Side-chain changes in a minibinder designed against FeoA

The target is the Fe2+ transport system protein FeoA from Bacillaceae.

Target sequence: MRYDDKVKELVPVEVNDGFADSTDWVESGVEIDAVVAPVSAEVQLRSYGFVSNKIVKVITKAGINDKNRYKINGETYVVRQVKNHKHGRIFMLLEAL

Starting binder sequence: NNISNSELREKFIRVIEELLERLQQSDDEELREIVEFLQDDLEDVKESGSKEDVKEYLFWVIVMLEDYITKKQLRKLIRFLEEV

Predicted structure:
Amino acid sequence: MRYDDKVKELVPVEVNDGFADSTDWVESGVEIDAVVAPVSAEVQLRSYGFVSNKIVKVITKAGINDKNRYKINGETYVVRQVKNHKHGRIFMLLEAL
Amino acid sequence: NNISNSELREKFIRVIEELLERLQQSDDEELREIVEFLQDDLEDVKESGSKEDVKEYLFWVIVMLEDYITKKQLRKLIRFLEEV
Repeated sequence: MRYDDKVKELVPVEVNDGFADSTDWVESGVEIDAVVAPVSAEVQLRSYGFVSNKIVKVITKAGINDKNRYKINGETYVVRQVKNHKHGRIFMLLEAL
Repeated sequence: NNISNSELREKFIRVIEELLERLQQSDDEELREIVEFLQDDLEDVKESGSKEDVKEYLFWVIVMLEDYITKKQLRKLIRFLEEV
């Protein structure tokens, strides 16, 4: 399997602008090699029971933190589900914001 | 759904094993690696599969294979998921 897609890691950084605390999501500098493919709206509806934002399936050998966010082709995704497989591979589902 | 866990397990295991064996013969390297992962997971489900484990497994089968199988095959897998 060729892991030709690039997935950028975003980490949370606390920011106080003088009025309220908030969280910014900044690139950590970690870039993950992966296979990325979309999940169809039909499969989302029939498998999840709802259709929301765009969902992609991701296969990688790299370490994943489900509290991080990920950027793919300029779109930001939250981690929806992670499955660790034998042989050090990770399947995950990412949902676009 | 009135299907027992053991009856459901046997019903879907035969179908999925046959599907995965057929897909394993593909010359698409990406598909073959996905099939290997799903075969490994199926062995775990066979050993200790609760309804929740079976449901999660069927979900991943559907999501990972939707682009590689016919719509008829996909709908059959979705019906299995709905029966769990």

All structures and effects on binding described here are computational predictions, not laboratory measurements.

The first mutant changes Glu66 to His in the binder's third helix, where the glutamate hydrogen-bonds to the target's Ser40 and rests against Val43. Predicted affinity is essentially unchanged, and the starting sequence remains the best design so far. Histidine keeps both neighbors and the bond to the Ser40 backbone, and also reaches Val39, so a negative charge seems dispensable here.

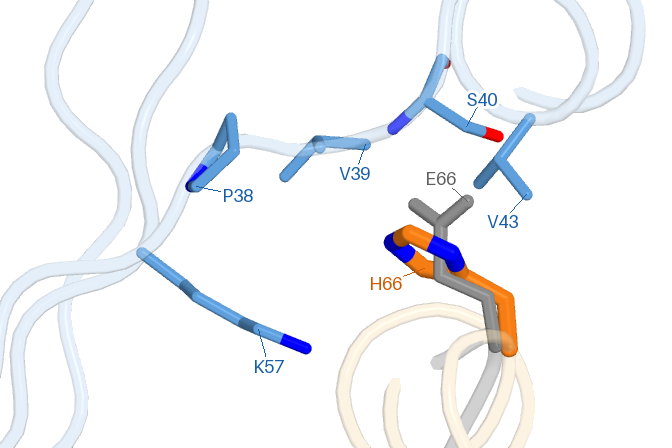
Glu66 to His near the target's Val39, Ser40 and Val43, with the old side chain in gray, the new one in orange and target residues in blue. These views use one predicted model apiece and draw its polar contacts as dashes; some don't hold up in repeat predictions, and the text doesn't count them.

Trp60 to Thr replaces a ring in the same helix that lies against the target's Gln81, Lys83, Phe91, Met92 and Leu93. The mutant ranks lower and is dropped. It cannot be placed reliably on the target, probably because threonine is too small to cover the surface that tryptophan does.

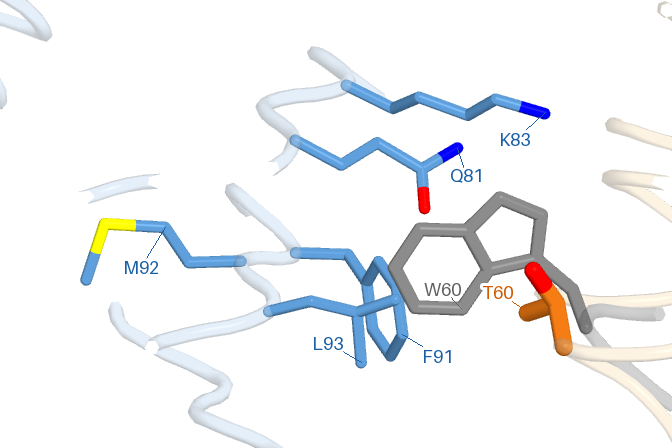
Trp60 to Thr, with the target's Gln81, Lys83, Phe91, Met92 and Leu93.

Glu66 to Arg again alters the binder's partner for the target's Ser40 and Val43. Predicted affinity falls sharply, and the glutamate stays. The binding arrangement becomes uncertain, leaving no contacts to interpret. Since histidine is tolerated, the likely problem is arginine's length or positive charge, with the target's Lys57 nearby.

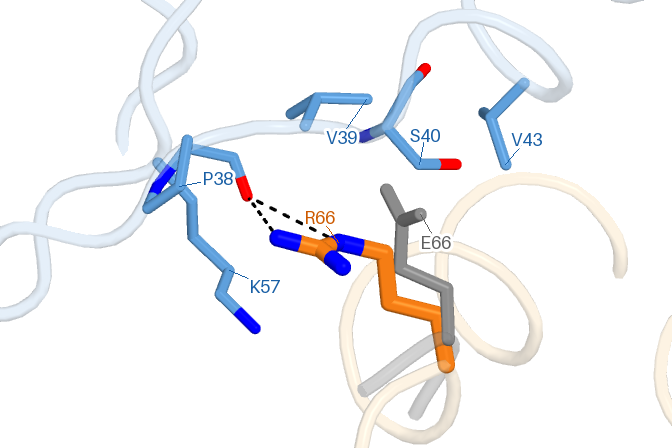
Glu66 to Arg, with the target's Ser40, Val43 and Lys57.

In the binder's second helix, Glu33 to Arg replaces a residue that forms a salt bridge with the target's Arg89 and a hydrogen bond to the backbone of Met1. The change is predicted to be damaging and is not kept. The new arginine still touches Arg89, but an attractive pair has become two adjacent positive charges, which plausibly explains the loss.

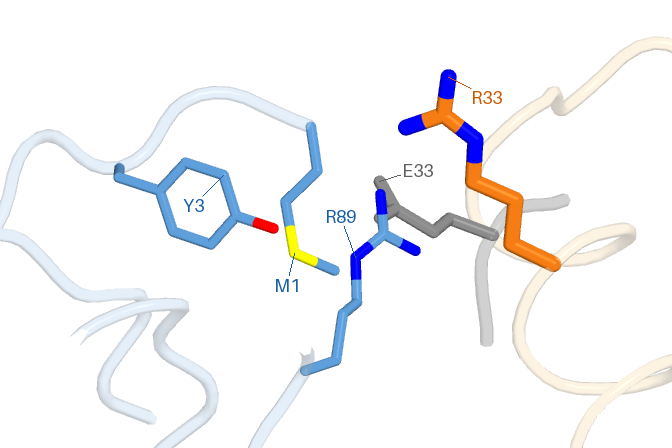
Glu33 to Arg, with the target's Met1, Tyr3 and Arg89.

Trp60 to Glu puts an acid in place of the binder ring that spans the target's Gln81, Lys83, Phe91, Met92 and Leu93. Predicted affinity is lower, so tryptophan is retained. As with threonine, no dependable model of the complex emerges. Glutamate could in principle pair with Lys83, but the two results suggest that this site needs a broad, largely nonpolar side chain.

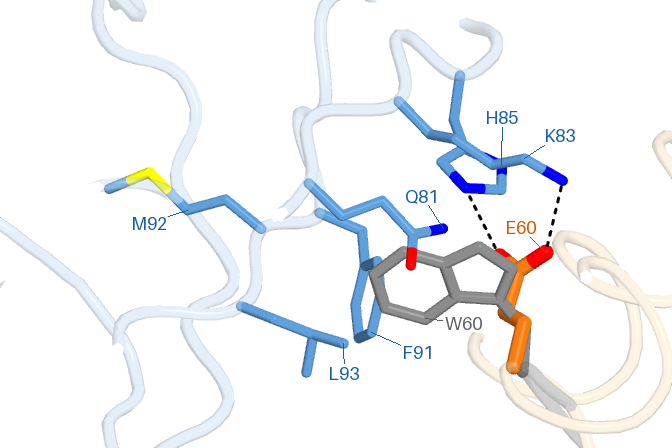
Trp60 to Glu, with the target's Gln81, Lys83, Phe91 and Leu93.

Glu82 to Asp shortens an acid in the binder's fourth helix that pairs with the target's Arg46. The change is predicted to be tolerated, though it is not adopted. Aspartate preserves the salt bridge, while elsewhere the binder's Met64 loses contact with the target's Lys57. The flexible arginine can apparently meet an acid of either length.

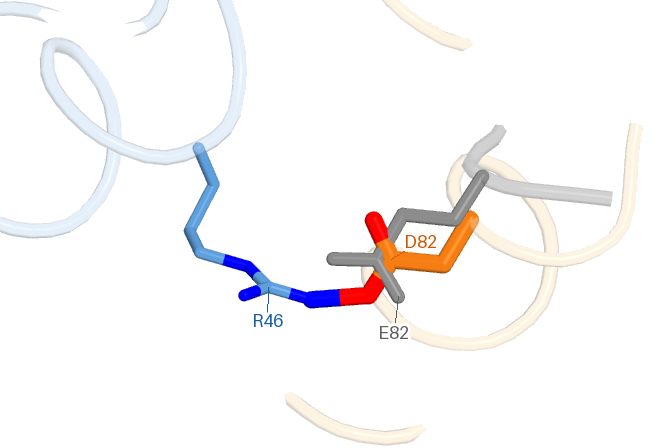
Glu82 to Asp, with the target's Arg46.

Glu33 to Asp shortens the binder residue that engages the target's Arg89 and Met1. This mutant ranks level with the starting design, which stays in place. Aspartate keeps the salt bridge to Arg89 and trades Met1 for a hydrogen bond to the target's Tyr3. Taken with the arginine mutant, this suggests that charge matters more than length at position 33.

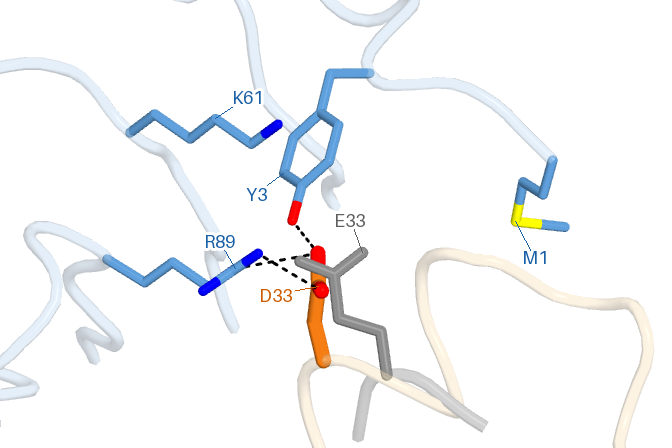
Glu33 to Asp, with the target's Met1, Tyr3 and Arg89.

Glu30 to Met alters a residue in the binder's second helix that touches only the target's Met1. Predicted affinity rises, and the mutant becomes the best design so far. Methionine retains that contact and extends to the target's Val35 and Ile59, a nonpolar patch that probably suits it better than a carboxylate. Nearby contacts also rearrange, with the binder's Glu36 gaining a salt bridge to the target's Lys86 and Glu33 losing its hydrogen bond to Met1.

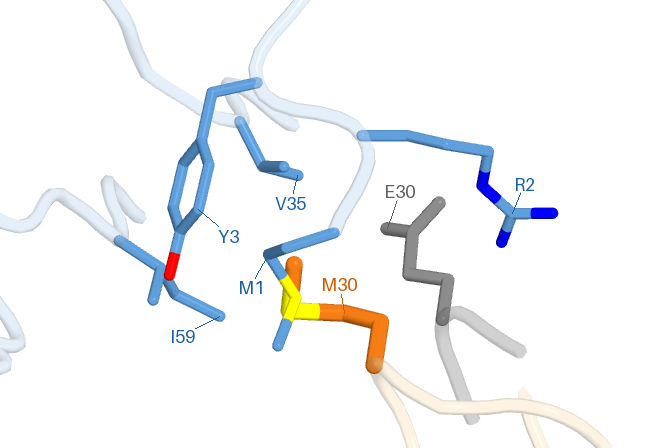
Glu30 to Met, with the target's Met1, Val35 and Ile59.

With Met30 in place, Leu81 to Gln changes a residue in the binder's fourth helix that leans on the target's Ser47. Predicted affinity holds steady, and leucine is kept. Glutamine adds a hydrogen bond to Ser47, while the salt bridge from the binder's Glu36 to Lys86 disappears. The new bond may do little more than replace bonds to water.

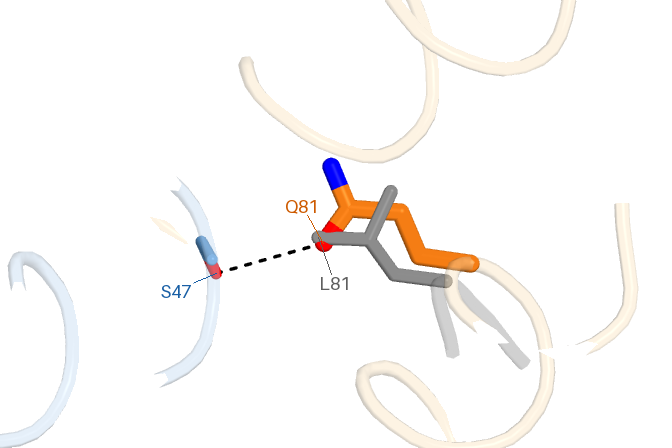
Leu81 to Gln, with the target's Ser47.

Phe37 to Asp replaces a ring in the binder's second helix that now contacts the target's Lys83, His85 and Phe91. Predicted affinity is much higher, and this mutant, carrying Met30 and Asp37, becomes the best design so far. Aspartate still touches His85 and Phe91 and forms a salt bridge with the target's Arg89. The binder's Glu33 gains a backbone hydrogen bond with Arg89, and its Glu36 moves from the target's His85 and Lys86 to His87. A small acid probably complements this basic region better than a bulky ring, and may let its neighbors settle more favorably.

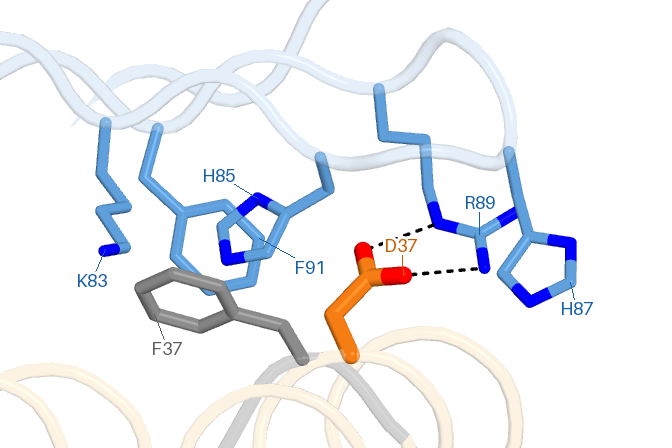
Phe37 to Asp, with the target's Lys83, His85, His87, Arg89 and Phe91.

Ile78 to Leu exchanges isomers in the binder's fourth helix, at a position lying against the target's Arg46. The ranking hardly moves, and isoleucine stays. Leucine makes the same contact, so either shape seems able to cover the nonpolar stem of the arginine.

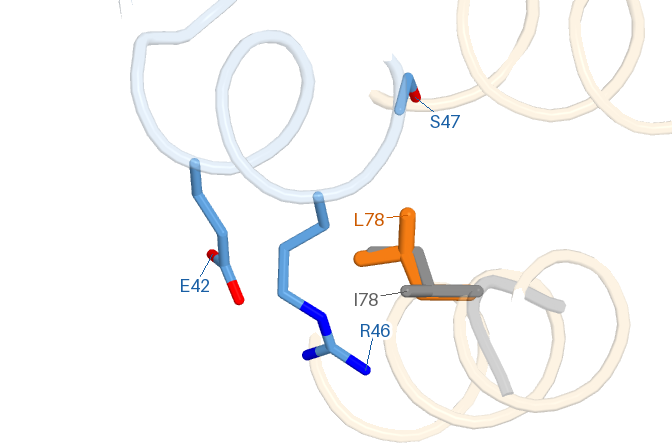
Ile78 to Leu, with the target's Glu42, Arg46 and Ser47.

Lys71 to Arg, in the same helix, replaces a residue with no lasting contact to the target. The change is predicted to be neutral and is not carried forward. Arginine does form a salt bridge with the target's Glu42, but such a pair at the edge of an interface may gain little once the cost of ordering and desolvating it is paid.

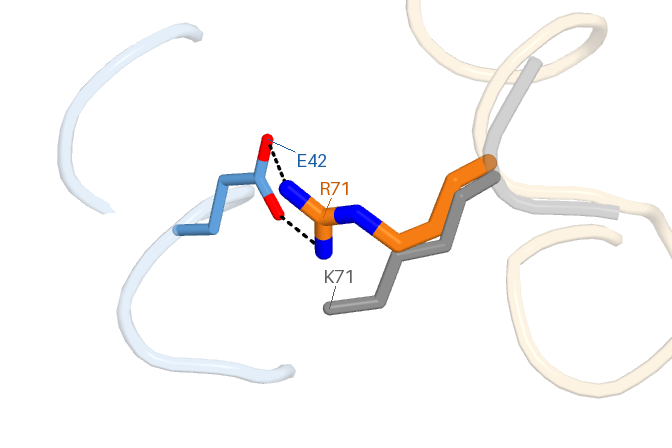
Lys71 to Arg, with the target's Glu42.

In the binder's third helix, Val63 to Glu alters a residue that contacts the target's Lys57 and shares a backbone hydrogen bond with it. The mutant ranks far lower and is discarded. Glutamate gains a salt bridge to Lys57, a hydrogen bond to the target's Tyr48 and contact with Phe91, but the binder shifts on the target. Its Ile34 leaves Ile59, and its Glu33 loses the backbone bond with Arg89. A longer, charged side chain in this central position probably cannot be housed without disturbing the wider fit.

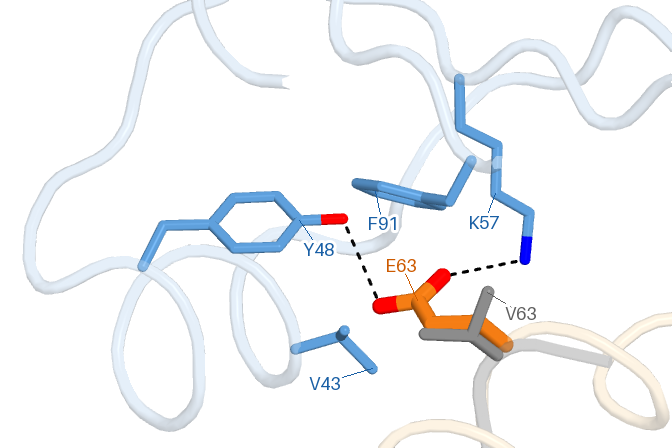
Val63 to Glu, with the old binder laid onto the new pose beside the target's Val43, Tyr48, Lys57 and Phe91.

Leu74 to Tyr enlarges a residue in the binder's fourth helix that touches the target's Val43. Predicted affinity is about the same, so leucine remains. Tyrosine keeps that contact and also reaches the target's Glu42, which suggests that there is room for a ring here but little reward for it.

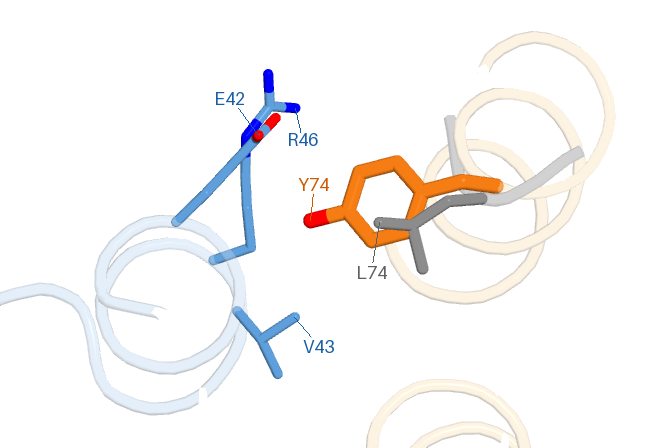
Leu74 to Tyr, with the target's Glu42, Val43 and Arg46.

Phe59 to Gln replaces a ring in the binder's third helix that sits against the target's Ser47, Tyr48, Gln81 and Leu93. The change is predicted to be advantageous, and Gln59 joins Met30 and Asp37 in the best design so far. Glutamine hydrogen-bonds to the backbone of Ser47 and stays against Tyr48, with which the residue also shares a backbone hydrogen bond. The binder's Val63 now rests on the target's Val39 and Val43, although Trp60 loses contact with Leu93. The gain may come from satisfying polar groups that a phenyl ring cannot bond to, together with the new nonpolar contacts of Val63.

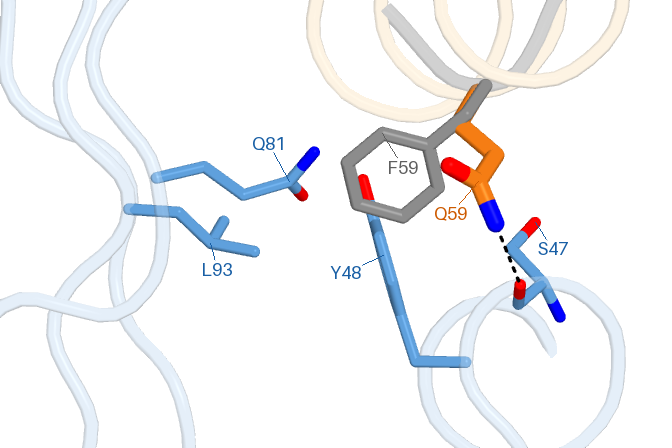
Phe59 to Gln, with the target's Ser47, Tyr48, Gln81 and Leu93.

Tyr57 to Leu, also in the binder's third helix, changes a residue that makes no regular contact with the target. It ranks alongside the best design so far without displacing it. Leucine likewise stays clear of the target. The binder's Trp60 and Val63 pick up contact with the target's Leu93, but these indirect adjustments appear to count for little.

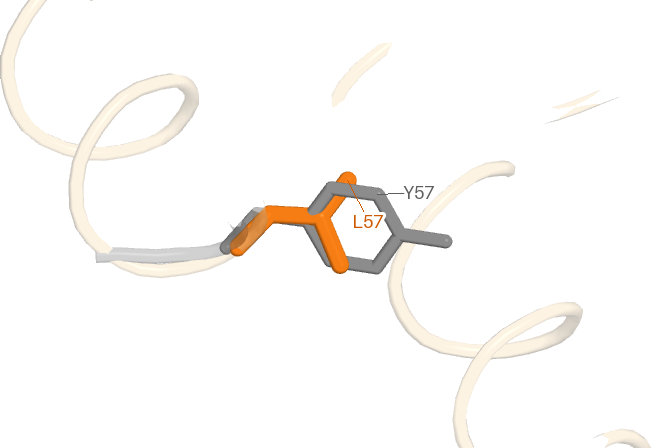
Tyr57 to Leu, with no target residue close enough to be drawn.

Arg14 to Lys alters the binder's first helix, at a position away from the interface. The change is predicted to be tolerated without benefit, and arginine is retained. Lysine carries the same charge and does not reach the target either, which probably accounts for the lack of effect.

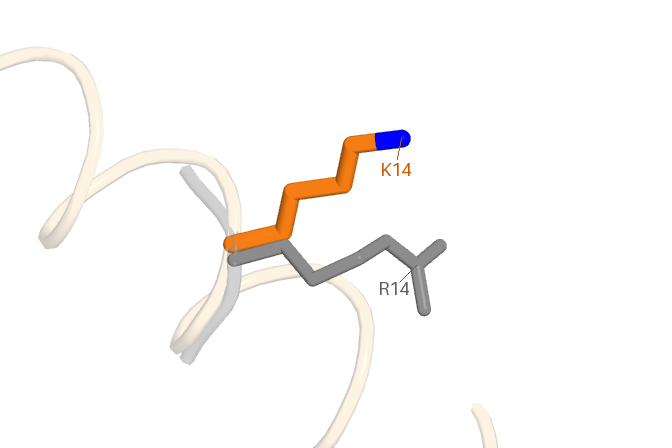
Arg14 to Lys, with no target residue near enough to be shown.

Asp37 to Tyr replaces the binder acid that pairs with the target's Arg89 and touches His85 and Phe91. Predicted affinity falls steeply, and aspartate stays. Tyrosine touches the same residues but offers Arg89 a hydrogen bond in place of a salt bridge, and the binder's Glu36 also loses its salt bridge to that arginine. Both aromatic residues tried here rank far below aspartate, pointing to a preference for negative charge, small size or both.

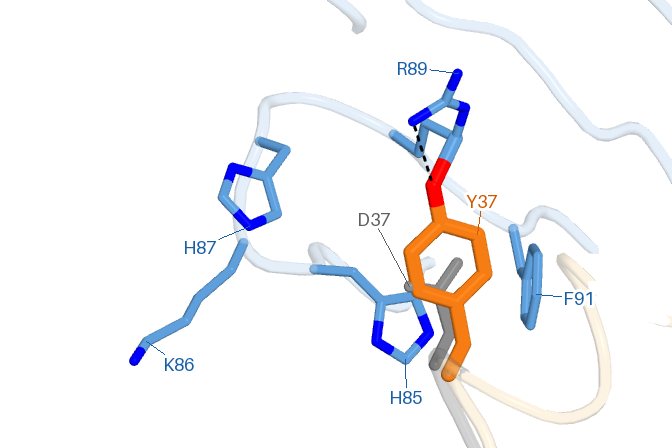
Asp37 to Tyr, with the target's His85, Arg89 and Phe91.

The best design overall combines Glu30 to Met, Phe37 to Asp and Phe59 to Gln. It ranks far higher than the starting design, and its interface is modelled with confidence.

Final binder sequence: NNISNSELREKFIRVIEELLERLQQSDDEMLREIVEDLQDDLEDVKESGSKEDVKEYLQWVIVMLEDYITKKQLRKLIRFLEEV

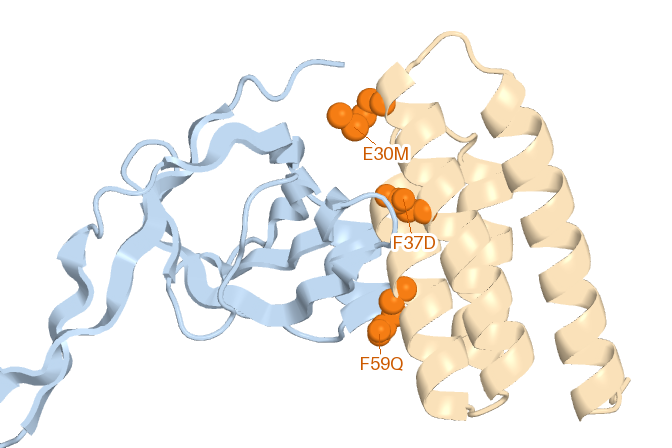
The final complex, with the target in pale blue, the binder in pale orange and the side chains that differ from the start as orange spheres.

Against FeoA, the predictions favor a binder that combines nonpolar contacts with well-placed acids. Its second helix should present acids to the target's Arg89, with aspartate at position 37 and either glutamate or aspartate at 33, and methionine at 30 for the patch around Met1 and Val35. Its third helix does best with tryptophan at 60 over the target's Phe91 and Met92, compact valine at 63 against Val39 and Val43, and glutamine at 59 to bond with Ser47 and Tyr48. Position 66 accepts glutamate or histidine beside the target's Ser40, and the fourth helix tolerates varied side chains, with either acid at 82 pairing with Arg46.

The predictions disfavor arginine at binder positions 33 and 66, aromatic rings at 37, threonine or glutamate at 60, and glutamate at 63. An added hydrogen bond or salt bridge is not sufficient in itself, since those introduced at the periphery leave predicted affinity unchanged and those at position 63 accompany a shifted binder and a large predicted loss.